Student: The target is a CBS domain-containing protein from Bacillales, with this sequence: MNIAFFLLPKDEVKYLDPESTVRQALEKMKHHRFTSVPLVDDKGKYAGTLTEGDVLWALEKNLEHADYDHVLQTRLTDIKQRVRYKPVSITAQMEEMIEVITDQNFVPVIDDGKHFIGIIRRRDIIDYFAKKVERENVQY

The starting minibinder is: GISREEARALLEKVERQLRELRASGLTGSDLAQIVLFLQFRIIAQIRVLLNGEGPEDDQLKNMTDEELQADIEFYAGMLAKFQAAFAKAVA

This is the structural model for those sequences.
């Protein structure tokens, strides 16, 4: 089975430009209930994944200085990504994708030019195989 | 990771704190908005953990119970830090 079966394509995915601000990231994460968001630049290239933890640690480092507006205006490209999300190629085998999904709530999907193609969600994988097991148990 | 029983207690506490903060009218600062964000996030995470509540496209539903329990503990720790800073700023 090709991993494209599980693909949530780019135009159905919420993502941010790395030149966006921390404030914009927090607003998007709040509005869409995201814990993490892919970063995609103006050339369509995958530039990593920003997590709420990355943003919160950046804000926490400035608790003593009380200059939150400065941090909130910081570009996402300047925020340390503390957790590396491993992407997979659109041509990857199912086994490679499954290995990555064990450690990640979604998997970024890229092409040979590192263009962002979309994501695969862990929940969709779990749901597919749970339904497959359920159907097999009913047959007995 | 936070236990389900601890999560229920935390949910009640944070929901009360959220209502009190909104009623206070002291929500205009960036620090207040960060506190509100953390409160909303913790509430959402616990509701997913305990009841599976939330929109179908919710990234929180893409997490295991163990991941949710660890995240709630992390966010609760962050909330405590920002609440303390907020309390100092208002005093």
């Amino acid at each position: 089975m090709n991993i494209a079966f599980f693909l949530l394509p780019k135009d159905e995915v919420k993502y941010l430009d790395p030149e966006s601000t921390v404030r914009q990231a927090l607003e998007k994460m709040k509005h869409h209930r995201f814990t993490s968001v892919p970063l995609v630049d103006d050339k369509g290239k995958y530039a990593g994944t920003l997590t709420e933890g990355d943003v919160l640690w950046a804000l926490e480092k400035n608790l003593e200085h009380a200059d939150y507006d400065h941090v909130l205006q910081t570009r996402l490209t300047d925020i340390k990504q503390r957790v590396r999300y491993k992407p997979v190629s659109i041509t990857a085998q199912m086994e490679e994708m499954i290995e990555v999904i064990t450690d990640q709530n979604f998997v970024p999907v890229i092409d040979d030019g590192k263009h962002f193609i979309g994501i695969i969600r862990r929940r969709d994988i779990i749901d597919y195989f749970a339904k497959k097991v359920e159907r097999e148990n009913v047959q007995y | 990771g936070i236990s389900r029983e601890e999560a229920r207690a935390l949910l009640e506490k944070v929901e009360r704190q959220l209502r009190e903060l909104r009623a206070s009218g002291l929500t205009g600062s960036d620090l207040a908005q960060i506190v509100l964000f953390l409160q909303f996030r913790i509430i959402a995470q616990i509701r997913v953990l305990l009841n599976g509540e939330g929109p179908e496209d919710d990234q929180l539903k893409n997490m295991t119970d163990e991941e949710l329990q660890a995240d709630i503990e992390f966010y609760a720790g962050m909330l405590a830090k920002f609440q303390a800073a907020f309390a100092k700023a208002v005093a």

Tutor: All structures and binding effects here are computed estimates, and none has been tested experimentally.

Student: Suppose I introduce E56Y into the binder. What happens to binding?

Tutor: Predicted binding stays about the same. Glu56, in a binder loop, hydrogen-bonds through its backbone to the target's Arg123. Tyrosine instead rests against the target's Arg33, which loses its contacts with binder Arg41, Pro55 and Asp58. The gains and losses may cancel, and the starting design remains the running best.

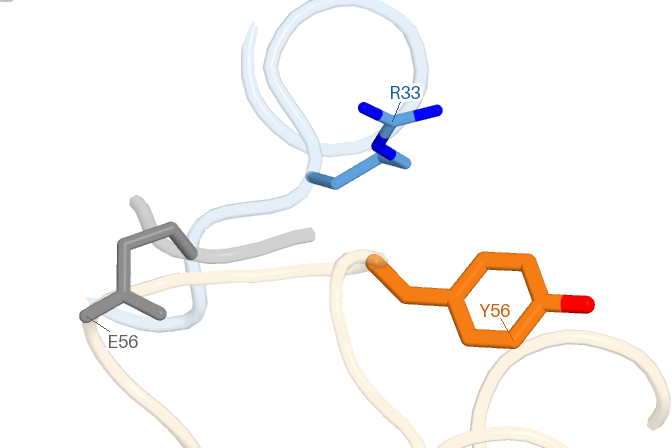
E56Y beside target Arg33, with the old binder laid onto the new pose, the old side chain gray, the new one orange and the target blue. Throughout, dashed lines are the polar contacts of just the one model drawn; only those that persist from model to model count as bonds in the text.

Student: Does L31F confer improved recognition of the target?

Tutor: Yes, predicted recognition improves. Leu31, in the binder's second helix, touches the target's Tyr68. Phenylalanine keeps that contact and also reaches target Leu63, so the larger ring probably covers this hydrophobic patch more fully. Among other shifts, binder Lys88 gains a salt bridge to target Glu64. This design becomes the running best.

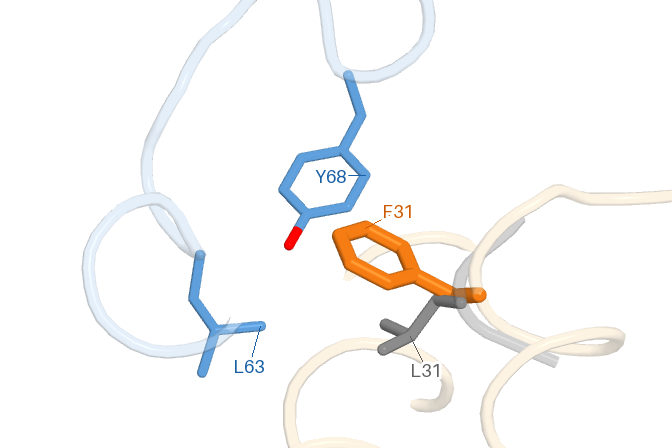
L31F with target Leu63 and Tyr68.

Student: Does E67Q+F74Y leave binding intact?

Tutor: No, it is predicted to impair binding severely. In the binder's third helix, Glu67 forms a salt bridge with target Arg122, and Phe74 lies against target Gly53, Leu56 and Trp57. The variant cannot be placed reliably on the target. Losing the charge or pushing a hydroxyl into a nonpolar site could each be responsible, and neither change is kept.

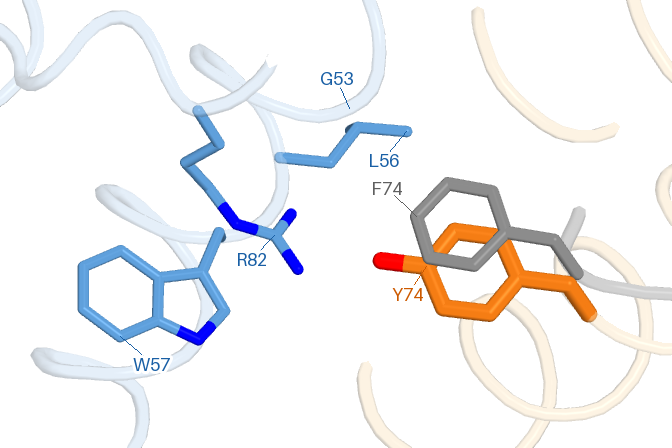
F74Y with target Gly53, Leu56, Trp57 and Arg82.

Student: What happens to binding if I introduce F74K?

Tutor: Modelled binding drops sharply. Lysine makes no lasting contact where the ring covered the target's Gly53, Leu56 and Trp57. Glycine has no side chain, so it likely leaves a shallow hollow that suits a flat ring much better than a flexible, charged chain. Phe74 stays.

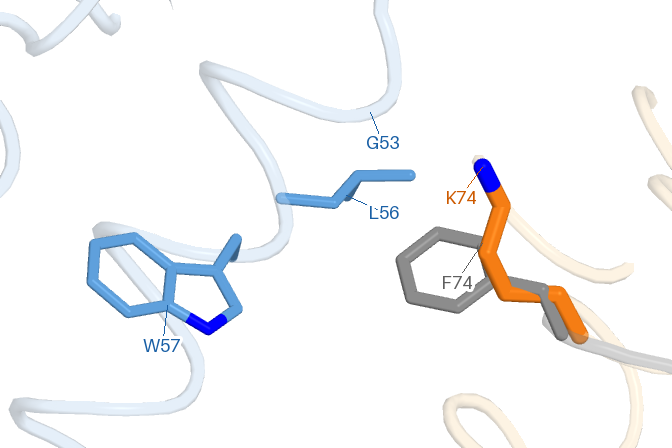
F74K with target Gly53, Leu56 and Trp57.

Student: Does D58G+E67A improve recognition?

Tutor: No, predicted recognition becomes far worse. The binder's loop residue Asp58 pairs with target Arg33, and its Glu67 with target Arg122. Neither replacement holds on to the target. The lost salt bridges are a plausible cause, and glycine may also loosen the loop, but the cost cannot be divided between the changes. Both are dropped.

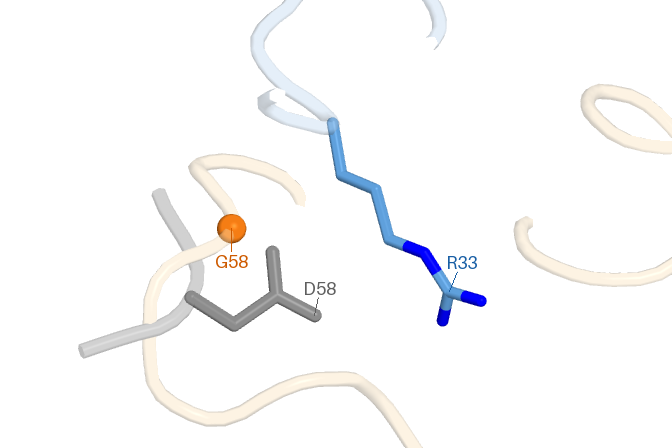
D58G with target Arg33.

Student: Is binding preserved with F82L?

Tutor: No, binding is expected to suffer badly. Phe82, in the binder's third helix, nestles against target Leu59, Glu60 and Leu63, and with leucine no dependable bound arrangement emerges. Leucine is hydrophobic too, so this site seems to need the ring's reach or shape. The running best keeps Phe82.

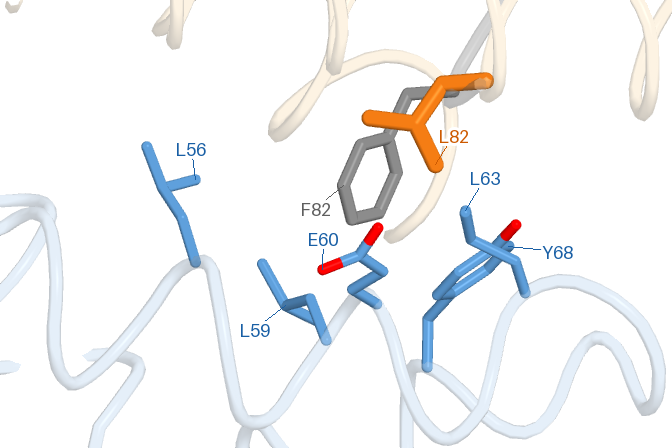
F82L with target Leu56, Leu59, Glu60, Leu63 and Tyr68.

Student: Say I introduce F74L+K81Y. How does binding respond?

Tutor: Predicted binding falls steeply, and the binder's position becomes uncertain. Besides removing the ring beside target Trp57, this design replaces third-helix Lys81, which lies along target Glu60 and forms a salt bridge with it. Tyrosine cannot supply that charge. Either loss could matter, and neither change goes forward.

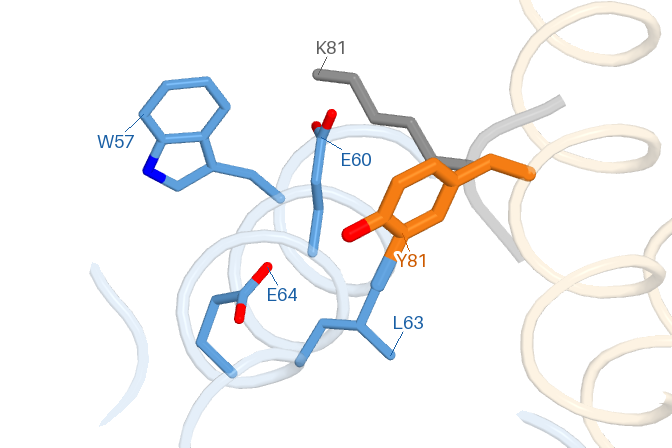
K81Y with target Trp57, Glu60, Leu63 and Glu64.

Student: Does R41E+F82M give better recognition of the target?

Tutor: No, computed recognition worsens greatly, with no trustworthy model of the complex. Arg41, in the binder's second helix, forms a salt bridge with target Glu52 and hydrogen-bonds to the backbone of target Arg33 and Phe34. Glutamate would probably repel Glu52, while methionine gives up the ring against target Leu59 and Leu63. Their effects cannot be separated, and the running best stands.

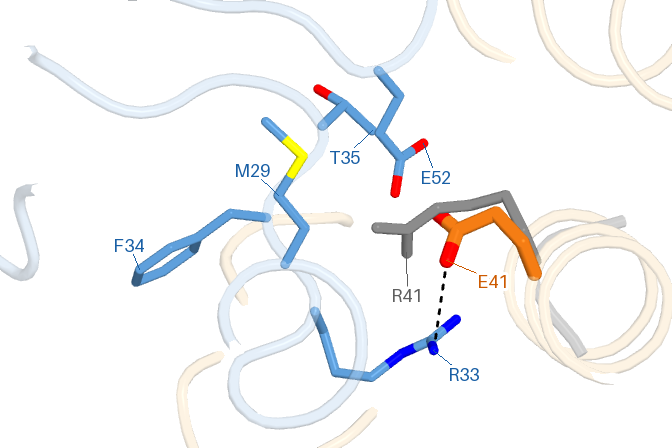
R41E with target Met29, Arg33, Phe34, Thr35 and Glu52.

Student: Does K88N leave binding intact?

Tutor: Yes, predicted binding is essentially untouched. Lys88, near the end of the binder's third helix, pairs with target Glu64, whereas asparagine has no stable partner. A salt bridge at the rim competes with water, which may explain its small worth here. With no gain, the change is not kept.

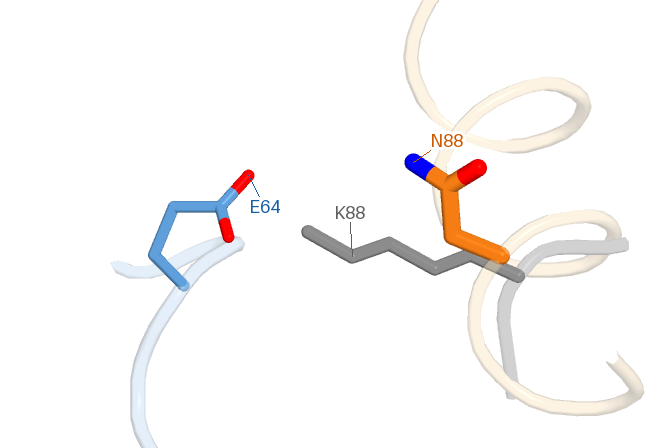
K88N with target Glu64.

Student: If I introduce D30N+P55D, what happens to binding?

Tutor: Predicted binding increases. Asp30, in the binder's second helix, has a salt bridge to target Arg23 but sits close to the negative charge of target Asp69. Asparagine gives up the bridge, hydrogen-bonds to Asp69 and still touches target Leu72. In the binder's loop, Pro55 only grazes target Arg33, while aspartate forms a salt bridge with it as binder Asp58 loses its own. Relief from repulsion and the new loop arrangement could each help. Both changes join L31F in the running best.

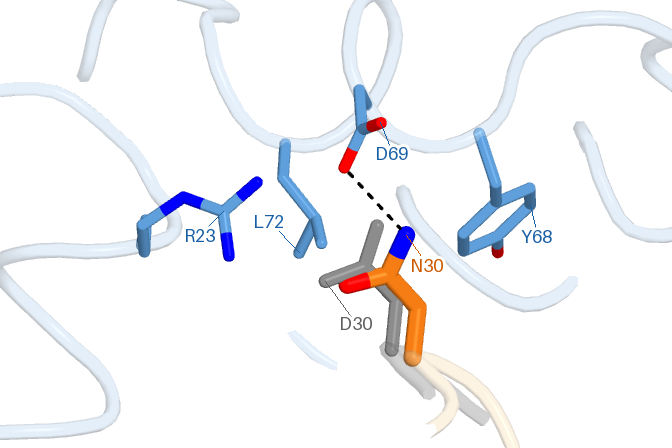
D30N with target Arg23, Tyr68, Asp69 and Leu72.

Student: Does E67Y+F74R confer improved recognition?

Tutor: No, recognition is predicted to be far poorer, and the binder finds no convincing placement. Tyrosine removes the charge that paired with target Arg122, and arginine brings a charge to the nonpolar patch at target Gly53, Leu56 and Trp57. The latter echoes F74K, though both changes may contribute. Neither is kept.

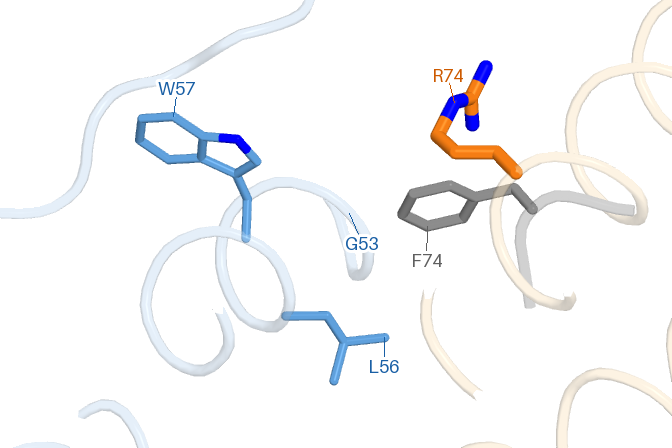
F74R with target Gly53, Leu56 and Trp57.

Student: Does binding hold up under F37W+N62D?

Tutor: No, modelled binding weakens. Phe37, in the binder's second helix, rests on target Leu26, Lys30 and Glu52. Tryptophan trades Lys30 for target Leu56 and hydrogen-bonds to Glu52. In the loop, Asp62 keeps the asparagine's hydrogen bonds to target Arg122 and Arg123 and adds a salt bridge to Arg123. These gains don't explain the decline, although binder Arg41 does lose contact with target Met29 and Thr35, perhaps disturbed by the bulkier ring. Both changes are dropped.

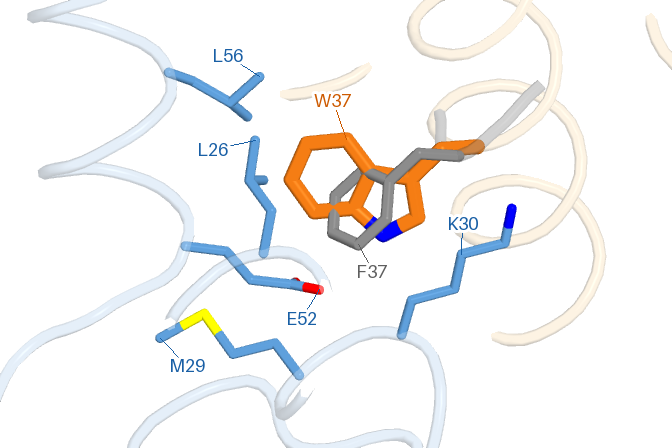
F37W with target Leu26, Met29, Lys30, Glu52 and Leu56.

Student: Suppose I introduce Y75K. What does binding do?

Tutor: It is predicted to increase. Tyr75, in the binder's third helix, hydrogen-bonds to target Glu52 and leans on both that residue and target Leu56. Lysine's long carbon chain preserves the packing, while its charged tip makes a salt bridge with Glu52. That probably suits an acidic residue beside a hydrophobic one better. Y75K enters the running best.

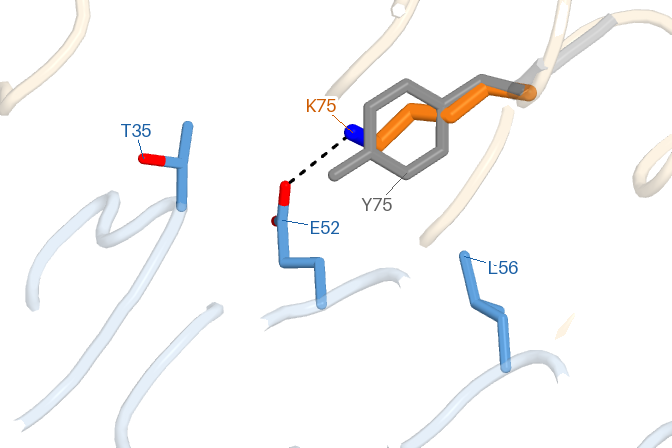
Y75K with target Thr35, Glu52 and Leu56.

Student: Does K75W improve recognition of the target?

Tutor: No, predicted recognition deteriorates sharply. Tryptophan still touches target Glu52 and Leu56, but the salt bridge is gone, as is the one between binder Asp55 and target Arg33. Lysine offers Glu52 a charge and tyrosine offers a hydrogen bond, so packing alone appears insufficient here. Lys75 stays.

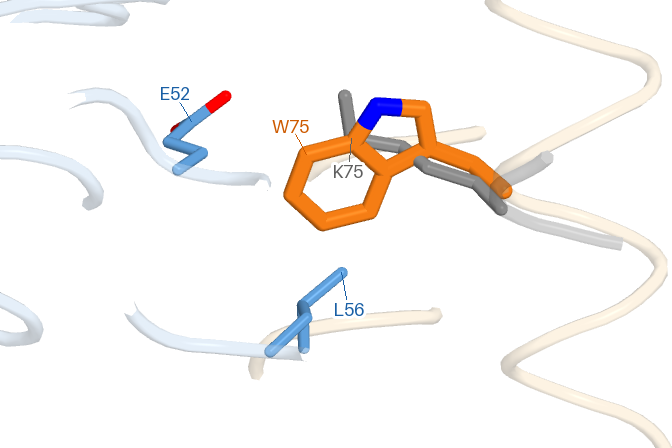
K75W with target Glu52 and Leu56.

Student: Does I34R leave binding intact?

Tutor: No, it is expected to damage binding heavily. Ile34, in the binder's second helix, sits against target Leu59 and Tyr68. The arginine variant has no reliable bound structure, but a long, charged side chain would plausibly crowd this hydrophobic patch and be costly to bury. Ile34 is retained.

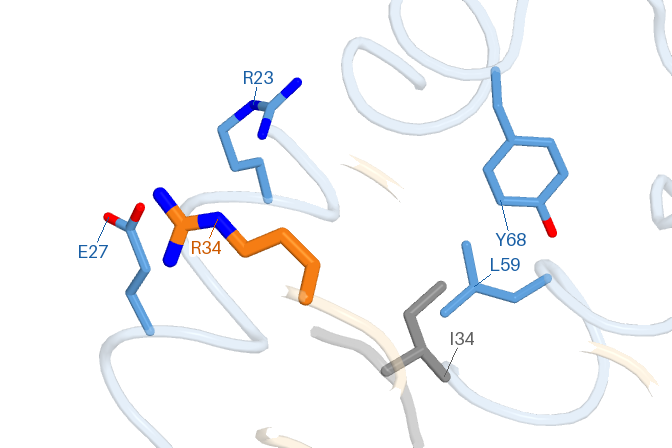
I34R laid onto the earlier design's pose, with target Arg23, Glu27, Leu59 and Tyr68.

Student: What happens to binding with D55Q?

Tutor: Predicted binding stays put. The loop's salt bridge to target Arg33 becomes a hydrogen bond, so a negative charge seems unnecessary at binder position 55. That doesn't show that D30N alone produced the earlier gain, because replacing proline with either polar residue might help. The running best keeps Asp55.

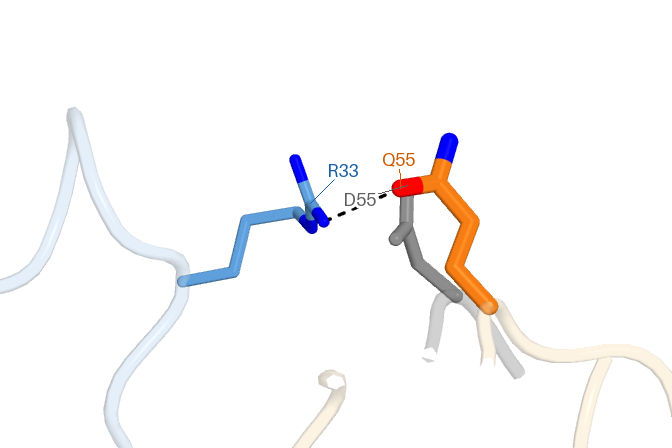
D55Q with target Arg33.

Student: Does L11K confer better recognition?

Tutor: No, computed recognition is about the same. Position 11 lies in the binder's first helix, and neither leucine nor lysine there keeps contact with the target. A backbone hydrogen bond from binder Lys61 to target Arg123 disappears at no apparent cost. Leu11 stays.

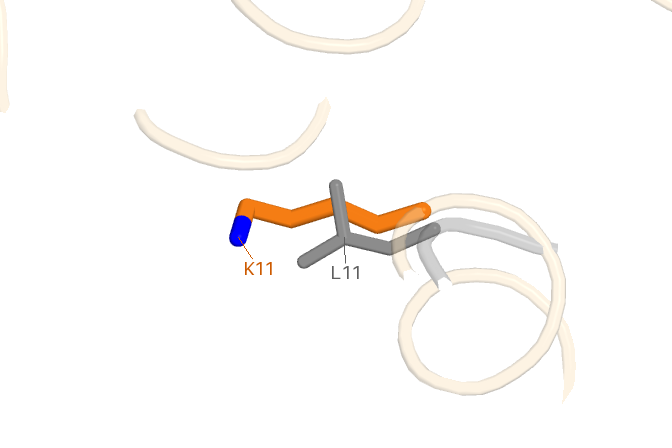
L11K, with no target residue near enough to be drawn.

Student: Is binding intact with F74L alone?

Tutor: No, predicted binding is impaired. Leucine fails to maintain the ring's contacts with target Gly53, Leu56 and Trp57. The loss is milder than with F74K, though the running best differs between the two comparisons. A nonpolar side chain may be easier to tolerate than a charged one, yet still lack phenylalanine's fit. Phe74 remains.

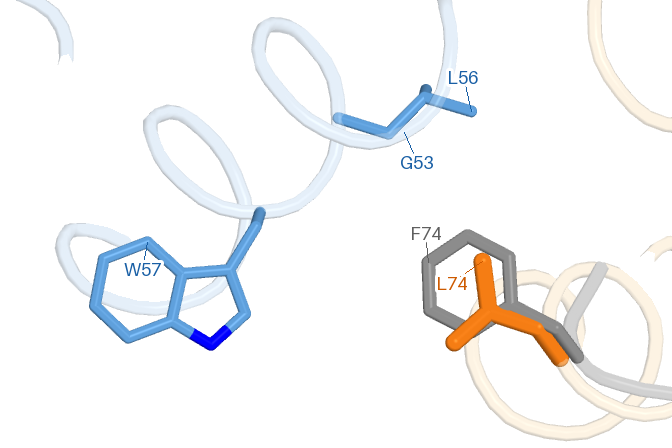
F74L with target Gly53, Leu56 and Trp57.

Student: Say I introduce K88H. What happens to binding?

Tutor: Modelled binding hardly moves. In the running best, Lys88 only brushes target Glu64, and histidine makes no persistent contact. As with K88N, this edge position seems to contribute little, and the change is not carried forward.

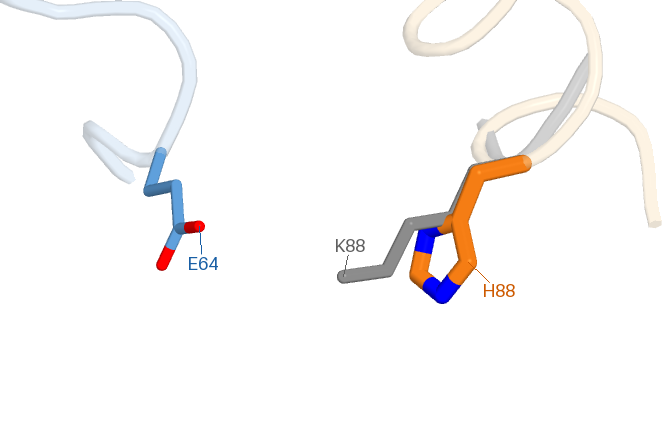
K88H with target Glu64.

Student: Which design is best overall?

Tutor: The one carrying D30N+L31F+P55D+Y75K. It is predicted to bind far better than the start, and its interface is modelled with confidence. Its sequence is: GISREEARALLEKVERQLRELRASGLTGSNFAQIVLFLQFRIIAQIRVLLNGEGDEDDQLKNMTDEELQADIEFKAGMLAKFQAAFAKAVA

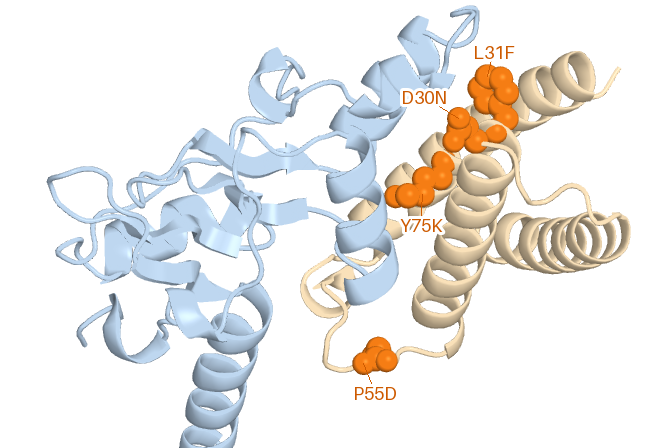
The whole final complex, with the target pale blue, the binder pale orange and the side chains that differ from the start as orange spheres.

Student: So what does this target want from a binder?

Tutor: The predictions favor a closely fitted hydrophobic face on the binder's second and third helices. Phe31 covers target Leu63 and Tyr68, Ile34 meets target Leu59 and Tyr68, Phe74 lies over target Gly53, Leu56 and Trp57, and Phe82 rests on target Leu59 and Leu63. At binder positions 31, 74 and 82, phenylalanine fares better than leucine. The binder's Phe37, Leu38 and Met78 complete the face, though no design isolates their contributions.

Around it, they favor polar side chains matched to the target's charges. The clearest case is binder Lys75, which joins Arg41 in pairing with target Glu52. The best design also sets Glu67 against target Arg122, Lys81 against target Glu60, a neutral Asn30 beside target Asp69 and a polar residue at 55 near target Arg33, although the support for these and for Arg41 comes from paired changes. Binder positions 11, 56 and 88 tolerate the replacements tried.

The predictions argue against a positive charge at binder position 34 or 74, leucine in place of those phenylalanine rings, and tryptophan at 75. They also suggest caution about removing the acidic partners of target Arg33 and Arg122 together, and about assuming that extra contacts make a better design.